Antibody Fv variants against a Colwellia DUF4878 protein

The target was a DUF4878 domain-containing protein from unclassified Colwellia: MSEKQVATSFFNAIYNEKDIDKAIALSSADFKKEIEKYHTASNVARRLFNMSFDSVSLHTSAKKKQILDNYNIQVTMMIQFTGKRDGNSYKDYKKILLIKNKDQWLVDKLVED

The starting Fv (chains numbered sequentially, with H: marking heavy, L: light and no prefix the target): VH: EVQLVQSGAEVKKPGASVKVSCKASGYTFTDYLIYWVRQAPGQGLEWIGEIFPPPGDSNFNEKFKSRATLTVDTSTSTAYLELSSLRSEDTAVYYCARIGNEAYWGQGTLVTVSS VL: DIQMTQSPSSLSASVGDRVTITCKASQNIYNELAWFQQKPGKAPKGLIRSASTLLSGVPSRFSGSGSGTDFTLTISSLQPEDFATYYCQQLLSSPITFGQGTKVEIK

Computed backbone of the complex, before any changes:
Amino acid sequence: MSEKQVATSFFNAIYNEKDIDKAIALSSADFKKEIEKYHTASNVARRLFNMSFDSVSLHTSAKKKQILDNYNIQVTMMIQFTGKRDGNSYKDYKKILLIKNKDQWLVDKLVED
Amino acid sequence: EVQLVQSGAEVKKPGASVKVSCKASGYTFTDYLIYWVRQAPGQGLEWIGEIFPPPGDSNFNEKFKSRATLTVDTSTSTAYLELSSLRSEDTAVYYCARIGNEAYWGQGTLVTVSS
Amino acid sequence: DIQMTQSPSSLSASVGDRVTITCKASQNIYNELAWFQQKPGKAPKGLIRSASTLLSGVPSRFSGSGSGTDFTLTISSLQPEDFATYYCQQLLSSPITFGQGTKVEIK
């Protein structure tokens, strides 16, 4: 899976599928530990991301690729969320870090602006 | 070992307030939500509200919103439920629970409200 | 508010029986449902999260299934320690709500 596919699948699991185990499977070991604290995808959305939707469309752009050392690559990516809450339309954005581990892209953390 | 140890039973008169404590150990207190749930004698479970220790945000069942206060003391790893304007129907066992990938419950605190 | 309705309210069963308890949500809650066991005078004990994921230390005779609005807890072979009241709980939205409980009694 590409980094864009991983990012999209991760947020789709949280917001549209409500499948916390799928989101965990797309996460690094460190981010998995953070997500597990919230028990449900809905709590991850409300408490970790502080952003809720009834449903959402996801749009991605890769911002910056960095090669940190011999085999460590990371991508910072902006994700645009377009969705509805209580019948009203909202837009929001999250910046995330993805890392490549053993040829697999994983969501590693939420990047603050 | 994760433990939630609650304060002892309370007997109150109508109109009074009660404050139930829930001391947590065996995990990082600031990492997990605490739920408060009650159970009237012979009845089912009722969610009162939740608190996320930092920043201390609370969310309540509307039924309790005007009378309930949830707080935490992170220095003692203790959560508190305060319920004011007590009525006889508030007689129940009050539970705290830590929510995460595992569920842990306190032993319960019986609050009896009698005139 | 999301209403959770359990069926049956009570049942009588013998050791070794297969027991099935259902829980219906008033709206789609995806898989954000938990099952709890409670014995008289005791705190609830978690069994199942995310509709079907068994919690640590819970015997494999317990299983959960379903998604959306219809959920099932199954005990494949009832044991003496399983006589208790069982609750479902939705975790999708506030207020968090419980089913009314299903009491499993010895026949």
């Amino acid at each position: 899976m590409s980094e864009k596919q991983v990012a999209t699948s991760f947020f789709n699991a949280i917001y549209n599928e409500k499948d916390i185990d799928k989101a965990i499977a797309l996460s690094s070991a460190d981010f998995k530990k953070e997500i597990e604290k919230y028990h449900t995808a809905s709590n991850v959305a409300r408490r970790l991301f502080n952003m809720s939707f009834d449903s959402v469309s996801l749009h991605t752009s890769a911002k910056k690729k960095q090669i940190l050392d011999n085999y460590n690559i990371q991508v910072t990516m902006m994700i645009q969320f377009t969705g509805k809450r209580d019948g009203n339309s909202y837009k929001d954005y999250k910046k995330i870090l993805l890392i490549k581990n053993k040829d697999q892209w994983l969501v590693d953390k939420l990047v603050e602006d | 070992e994760v433990q939630l140890v609650q304060s002892g039973a309370e007997v109150k008169k109508p109109g009074a307030s009660v404050k139930v404590s829930c001391k947590a150990s065996g995990y990082t207190f600031t990492d997990y939500l605490i739920y408060w749930v009650r159970q009237a004698p012979g009845q089912g479970l009722e969610w009162i509200g939740e608190i996320f220790p930092p920043p201390g945000d609370s969310n309540f069942n509307e039924k309790f919103k005007s009378r309930a206060t949830l707080t935490v003391d992170t220095s003692t790893s203790t959560a508190y439920l305060e319920l004011s304007s007590l009525r006889s129907e508030d007689t129940a066992v009050y539970y705290c629970a830590r929510i995460g990938n595992e569920a842990y419950w306190g032993q319960g605190t019986l609050v009896t409200v009698s005139s | 508010d999301i209403q959770m309705t359990q069926s049956p309210s009570s049942l009588s069963a013998s050791v070794g029986d297969r027991v099935t308890i259902t829980c219906k949500a008033s709206q789609n809650i995806y898989n954000e449902l938990a099952w709890f066991q409670q014995k008289p005078g005791k705190a609830p004990k978690g069994l199942i999260r995310s509709a079907s994921t068994l919690l640590s230390g819970v015997p494999s005779r317990f299983s959960g299934s379903g998604s959306g609005t219809d959920f099932t807890l199954t005990i494949s072979s009832l044991q003496p320690e399983d006589f208790a009241t069982y609750y479902c709980q939705q975790l999708l939205s506030s207020p968090i709500t419980f089913g009314q409980g299903t009491k499993v009694e010895i026949k």

All structures were predicted, and each outcome was computed from the modelled interface rather than measured.

Round 1. Changing E to L at position L:32 (CDR-L1) and L to Q at position L:92 (CDR-L3) made predicted affinity far lower. L:E32 had hydrogen-bonded to S42 and the backbone of A41 and S42, which a leucine side chain cannot do. L:L92 had rested against K18 and made a backbone hydrogen bond to R46. The variant had no reliable pose, and the start remained the baseline.

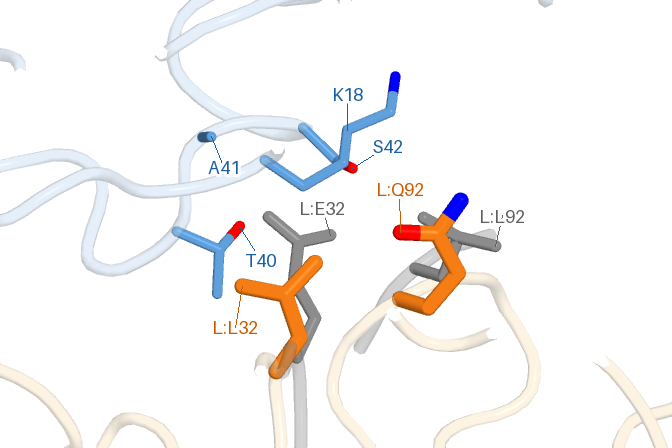
The L:32 and L:92 changes near K18, T40, A41 and S42, with old side chains gray, new ones orange and target residues blue. The close-ups each come from a single predicted structure, whose polar contacts are dashed; the description keeps to bonds found in a majority of the models.

Round 2. With N to Q at position L:31 (CDR-L1) and L to Q at position L:91 (CDR-L3), the design ranked higher. L:N31 had only grazed K18 and D19, whereas the longer glutamine hydrogen-bonded to the backbone of E17 and K18. L:Q91 preserved packing against T40 and added a hydrogen bond to H39, while H:F52 gained contact with R47. Either amide may have helped, and both entered the baseline.

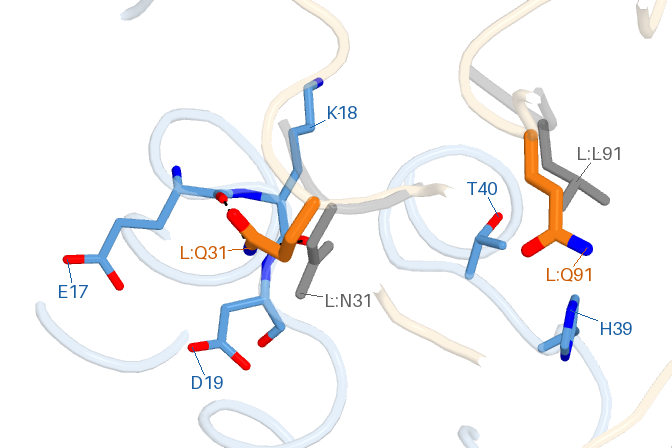
The changes to glutamine at L:31 and L:91, with E17, K18, D19, H39 and T40.

Round 3. The pairing of L to D at position H:33 (CDR-H1) with E to Y at position L:32 was computed to be strongly unfavorable. H:L33 had merely brushed N43, so disruption of the L:E32 hydrogen bonds by a bulky ring seemed the likelier cause, though no dependable pose confirmed it.

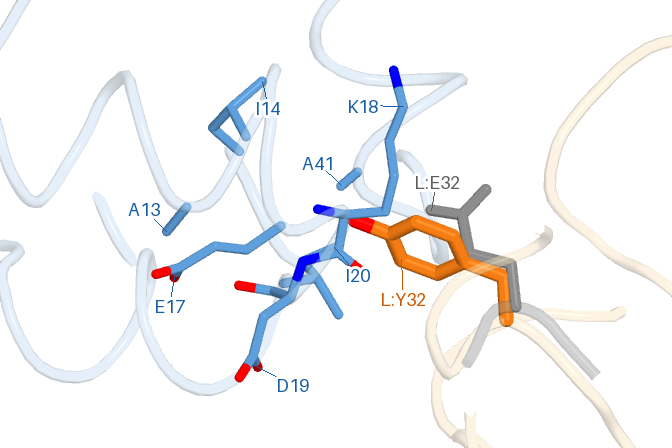
E to Y at L:32, overlaid on the earlier pose near E17, K18 and A41.

Round 4. On its own, Y to E at position L:30 (CDR-L1) ranked far below the baseline. The tyrosine had lain against E17 and K18, and the variant could not be placed confidently. Glutamate probably sacrificed that broad packing surface while bringing negative charge toward E17.

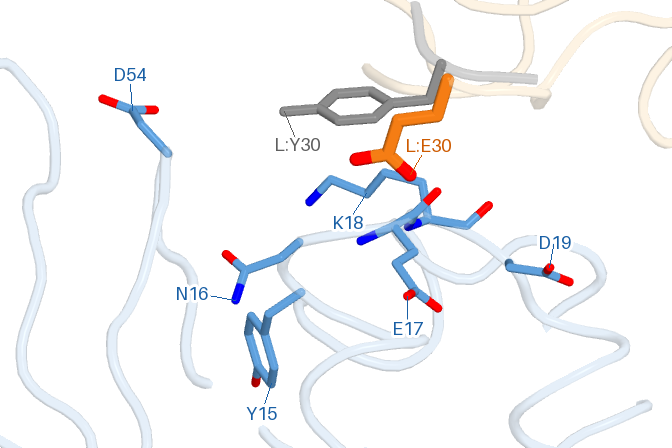
Y to E at L:30, overlaid on the earlier pose near N16, E17 and K18.

Round 5. Predicted affinity was much lower after G to S at position H:100 (CDR-H3) and S to D at position L:50 (CDR-L2). H:G100 had made a backbone hydrogen bond to H39, and L:S50 had lightly touched I20 and D21. Serine might have crowded the loop, or aspartate repelled D21, but the new binding geometry was uncertain.

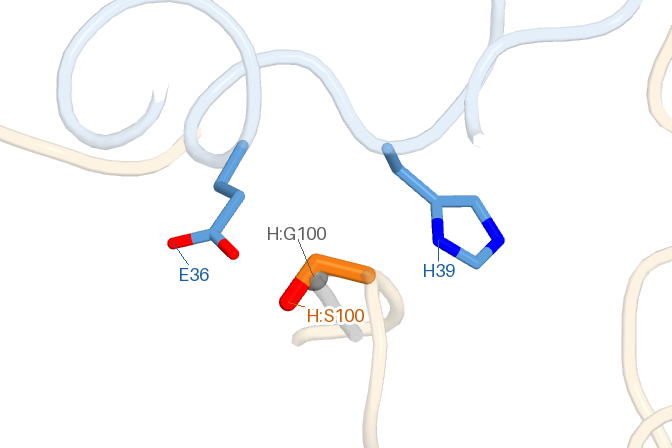
G to S at H:100, overlaid on the earlier pose beside E36 and H39.

Round 6. The variant with I to V at position H:99 (CDR-H3) and S to R at position L:50 ranked far lower. Valine may have weakened the packing of H:I99 against H39. Arginine could in principle have paired with D21, but it added bulk and charge beside L:R49, that residue's existing partner. No trustworthy pose distinguished these possibilities.

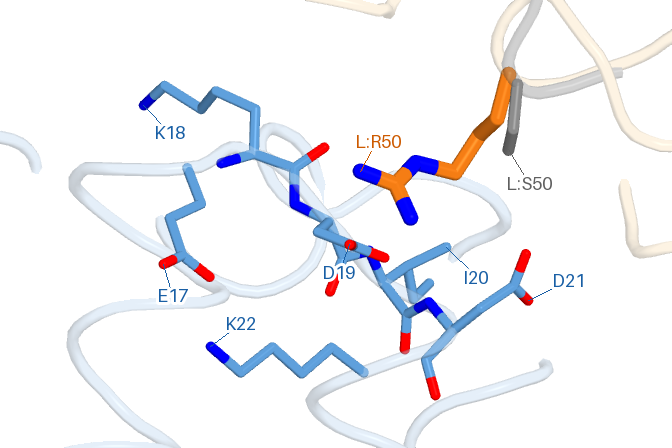
S to R at L:50, overlaid on the earlier pose near D19, I20 and D21.

Round 7. Together, Y to H at position L:30 and E to D at position L:32 were computed to be highly unfavorable. Histidine offered E17 and K18 a smaller ring, and aspartate may have been too short to reach A41 and S42. Keeping a ring and an acid was not enough to preserve a well-defined pose.

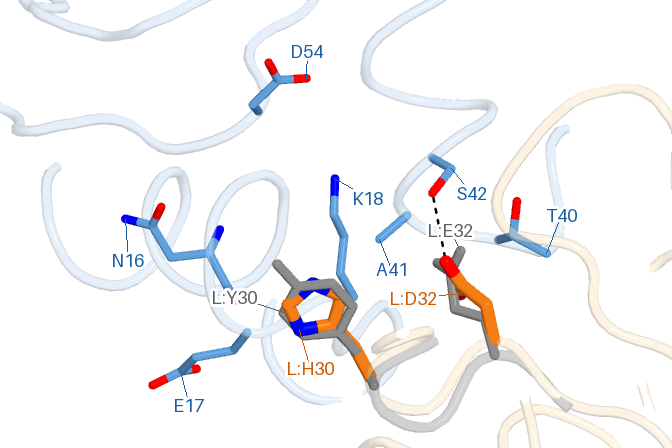
The L:30 and L:32 changes, with E17, K18, T40, A41 and S42.

Round 8. A single change, S to M at position L:50, gave higher predicted affinity and joined the baseline. Serine had skimmed I20 and D21, and methionine extended this faint contact to K18 and D19. Meanwhile, H:Y32 lost its packing against K37, as did H:F52 against R47. A flexible nonpolar chain may have suited the surroundings of I20, but the contacts did not clearly explain the gain.

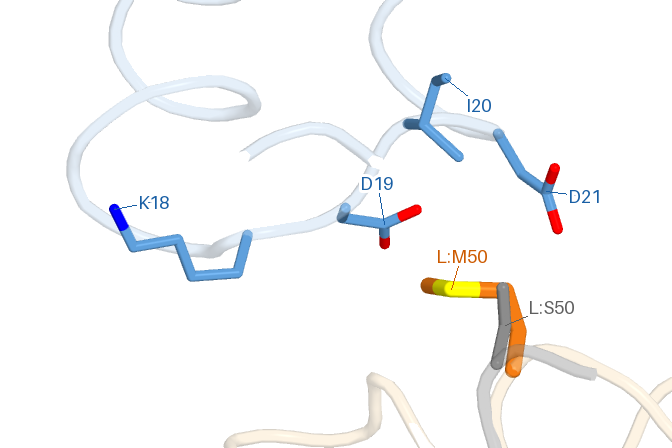
S to M at L:50, beside K18, D19, I20 and D21.

Round 9. Changing D to G at position H:31 (CDR-H1) left the design ranked far lower. The aspartate had both packed against K37 and formed a salt bridge with it. Glycine had no side chain for either role and may also have loosened the loop. No convincing pose emerged.

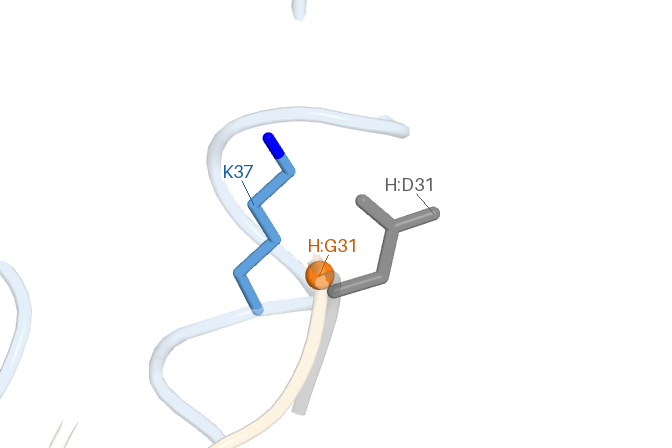
D to G at H:31, overlaid on the earlier pose beside K37.

Round 10. With I to T at position H:99 and Q to W at position L:31, predicted affinity was far lower. Threonine retained only glancing contact with H39, where isoleucine had packed, and tryptophan gave up the hydrogen bonds to the E17 and K18 backbone. New packing elsewhere (H:Y32 with K37, L:R49 with H39, L:M50 with I20) apparently did not compensate.

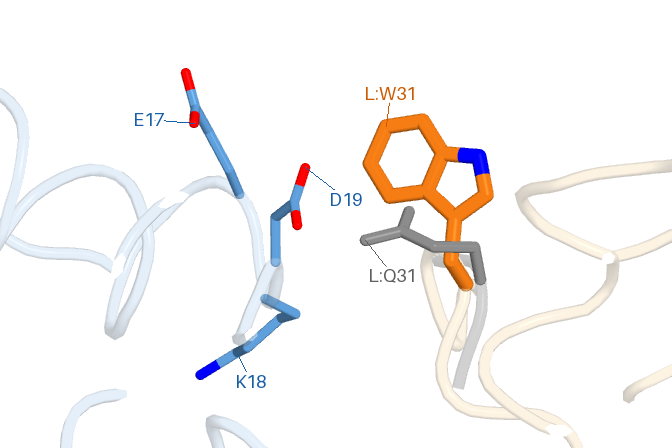
Q to W at L:31, with E17, K18 and D19.

Round 11. Combining D to E at position H:31 with M to V at position L:50 was computed to be very unfavorable. H:E31 still lay against K37 but lost the salt bridge, suggesting that length mattered as well as charge. The shorter, branched L:V50 no longer reached K18 or D19. Either loss could have outweighed the packing gained between H:N101 and E36.

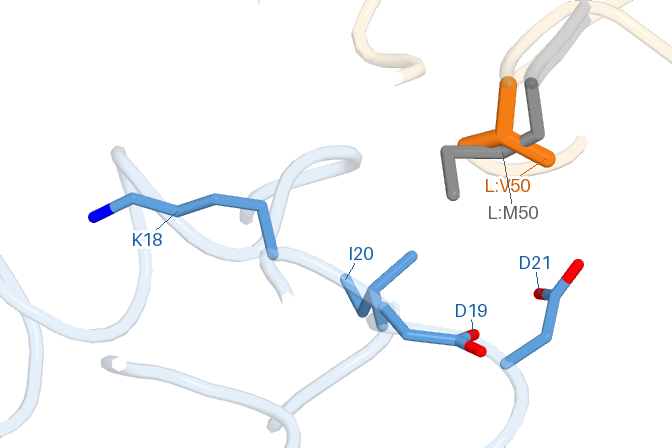
M to V at L:50, beside K18, D19, I20 and D21.

Round 12. The design carrying Y to T at position H:32 (CDR-H1) and Q to F at position L:91 ranked much lower. H:32 stayed in marginal contact with K37. Phenylalanine kept the packing against T40 but could not supply glutamine's hydrogen bond to H39. That was a plausible cause, even though H:I99 gained a backbone hydrogen bond to the same histidine.

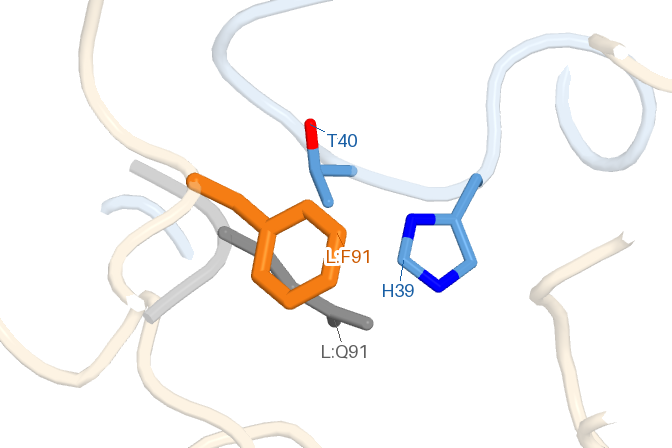
Q to F at L:91, with H39 and T40.

Round 13. Predicted affinity was higher after N to L at position H:101 (CDR-H3) and L to I at position L:92, and both were carried forward. H:N101 had scarcely met E36, whereas leucine packed against I20 and E36 and formed backbone-to-backbone hydrogen bonds with E36 and Y38. L:I92 gave up packing against K18, and its backbone hydrogen bond moved from S42 to R46. H:F52 lost contact with Y38, but H:Y32 settled against K37, L:M50 packed against I20, and L:Q91 gained a backbone hydrogen bond to T40. Leucine may have seated CDR-H3 more closely, although neither change was tested alone.

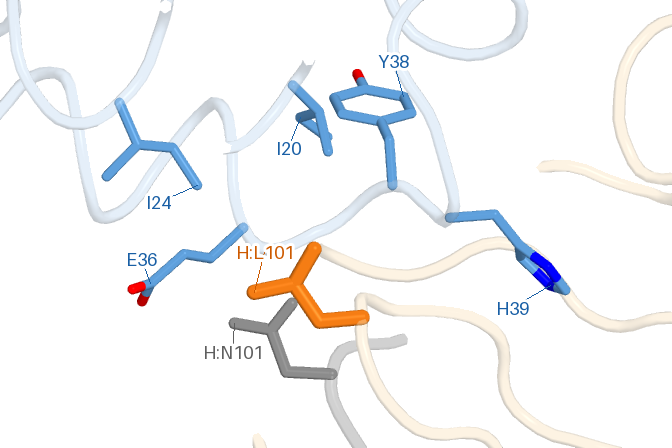
N to L at H:101, with the old binder overlaid on the new pose near I20, I24, E36, Y38 and H39.

Round 14. Introducing L to T at position H:101 and Y to G at position L:30 was computed to be strongly unfavorable. Neither new residue kept a steady contact, so the hold of H:101 on I20, E36 and Y38 vanished along with L:30 packing against K18. H:Y32, L:Q31 and L:E32 also lost interactions, suggesting that the replaced side chains had helped position other residues.

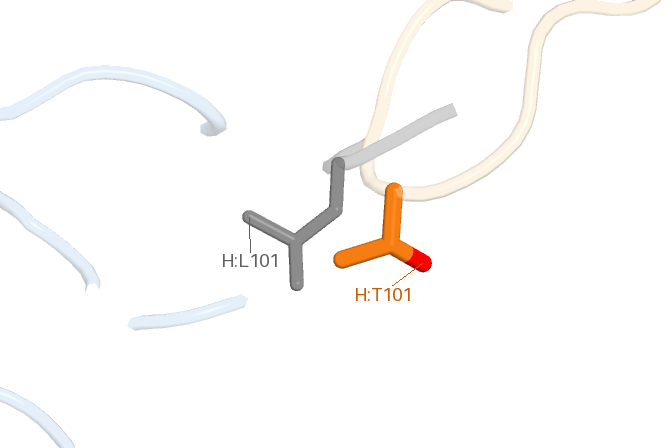
L to T at H:101, with the old binder overlaid on the new pose and no target residue near enough to draw.

Round 15. With L to D at position H:33 and P to K at position L:95 (CDR-L3), the design ranked higher and became the baseline. H:L33 had only brushed N43 and R47, whereas aspartate formed a salt bridge with R47, against which H:F52 packed again. L:95 had no steady target contact before or after, yet L:S93 gained a backbone hydrogen bond to R46 and L:S94 packed against it, perhaps because removing proline freed the loop. Either change could have contributed. The acceptance of H:D33 here pointed toward L:Y32 as the problem in round 3.

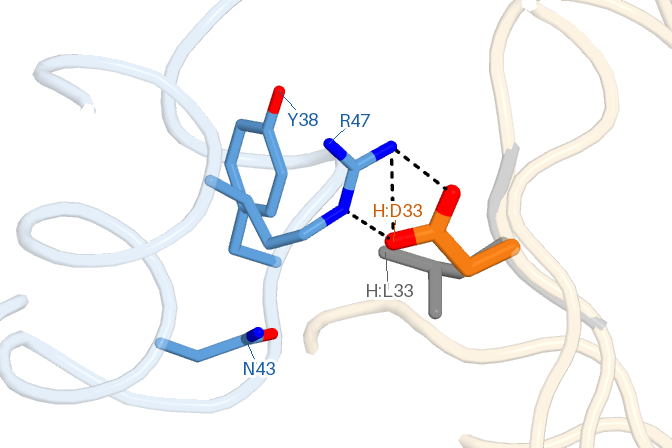
L to D at H:33, with Y38, N43 and R47.

The best design combined the changes of rounds 2, 8, 13 and 15, had a confidently predicted interface and ranked far above the start: VH: EVQLVQSGAEVKKPGASVKVSCKASGYTFTDYDIYWVRQAPGQGLEWIGEIFPPPGDSNFNEKFKSRATLTVDTSTSTAYLELSSLRSEDTAVYYCARIGLEAYWGQGTLVTVSS VL: DIQMTQSPSSLSASVGDRVTITCKASQNIYQELAWFQQKPGKAPKGLIRMASTLLSGVPSRFSGSGSGTDFTLTISSLQPEDFATYYCQQQISSKITFGQGTKVEIK

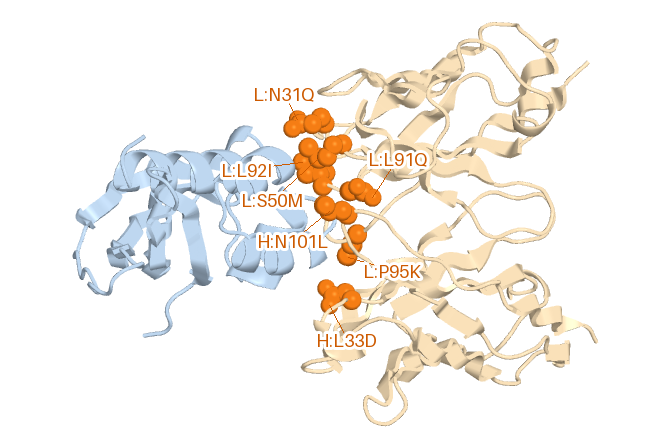
The final complex, with the target pale blue, the binder pale orange and side chains differing from the start as orange spheres.

Overall, the predictions favored opposite charges facing the target's charged residues: aspartates at H:31 for K37 and H:33 for R47, alongside the unchanged L:R49 for D21. They also favored polar side chains with sufficient reach, namely L:Q31 for the K18 backbone, L:E32 for A41 and S42, and L:Q91 beside H39 and T40. The preferred packing came from L:Y30 against K18, H:I99 against H39, and nonpolar H:L101 and L:M50 around I20, while L:92 to L:94 engaged R46.

The clearest changes to avoid were glutamate at L:30 and glycine at H:31, each computed to be strongly unfavorable alone. Paired changes also argued, less directly, against replacing L:E32, shrinking H:I99 or H:L101, and putting aromatic rings at L:31 or L:91. Even exchanges between aspartate and glutamate appeared in much lower-ranked designs, suggesting that the predictions favored matching length as well as charge.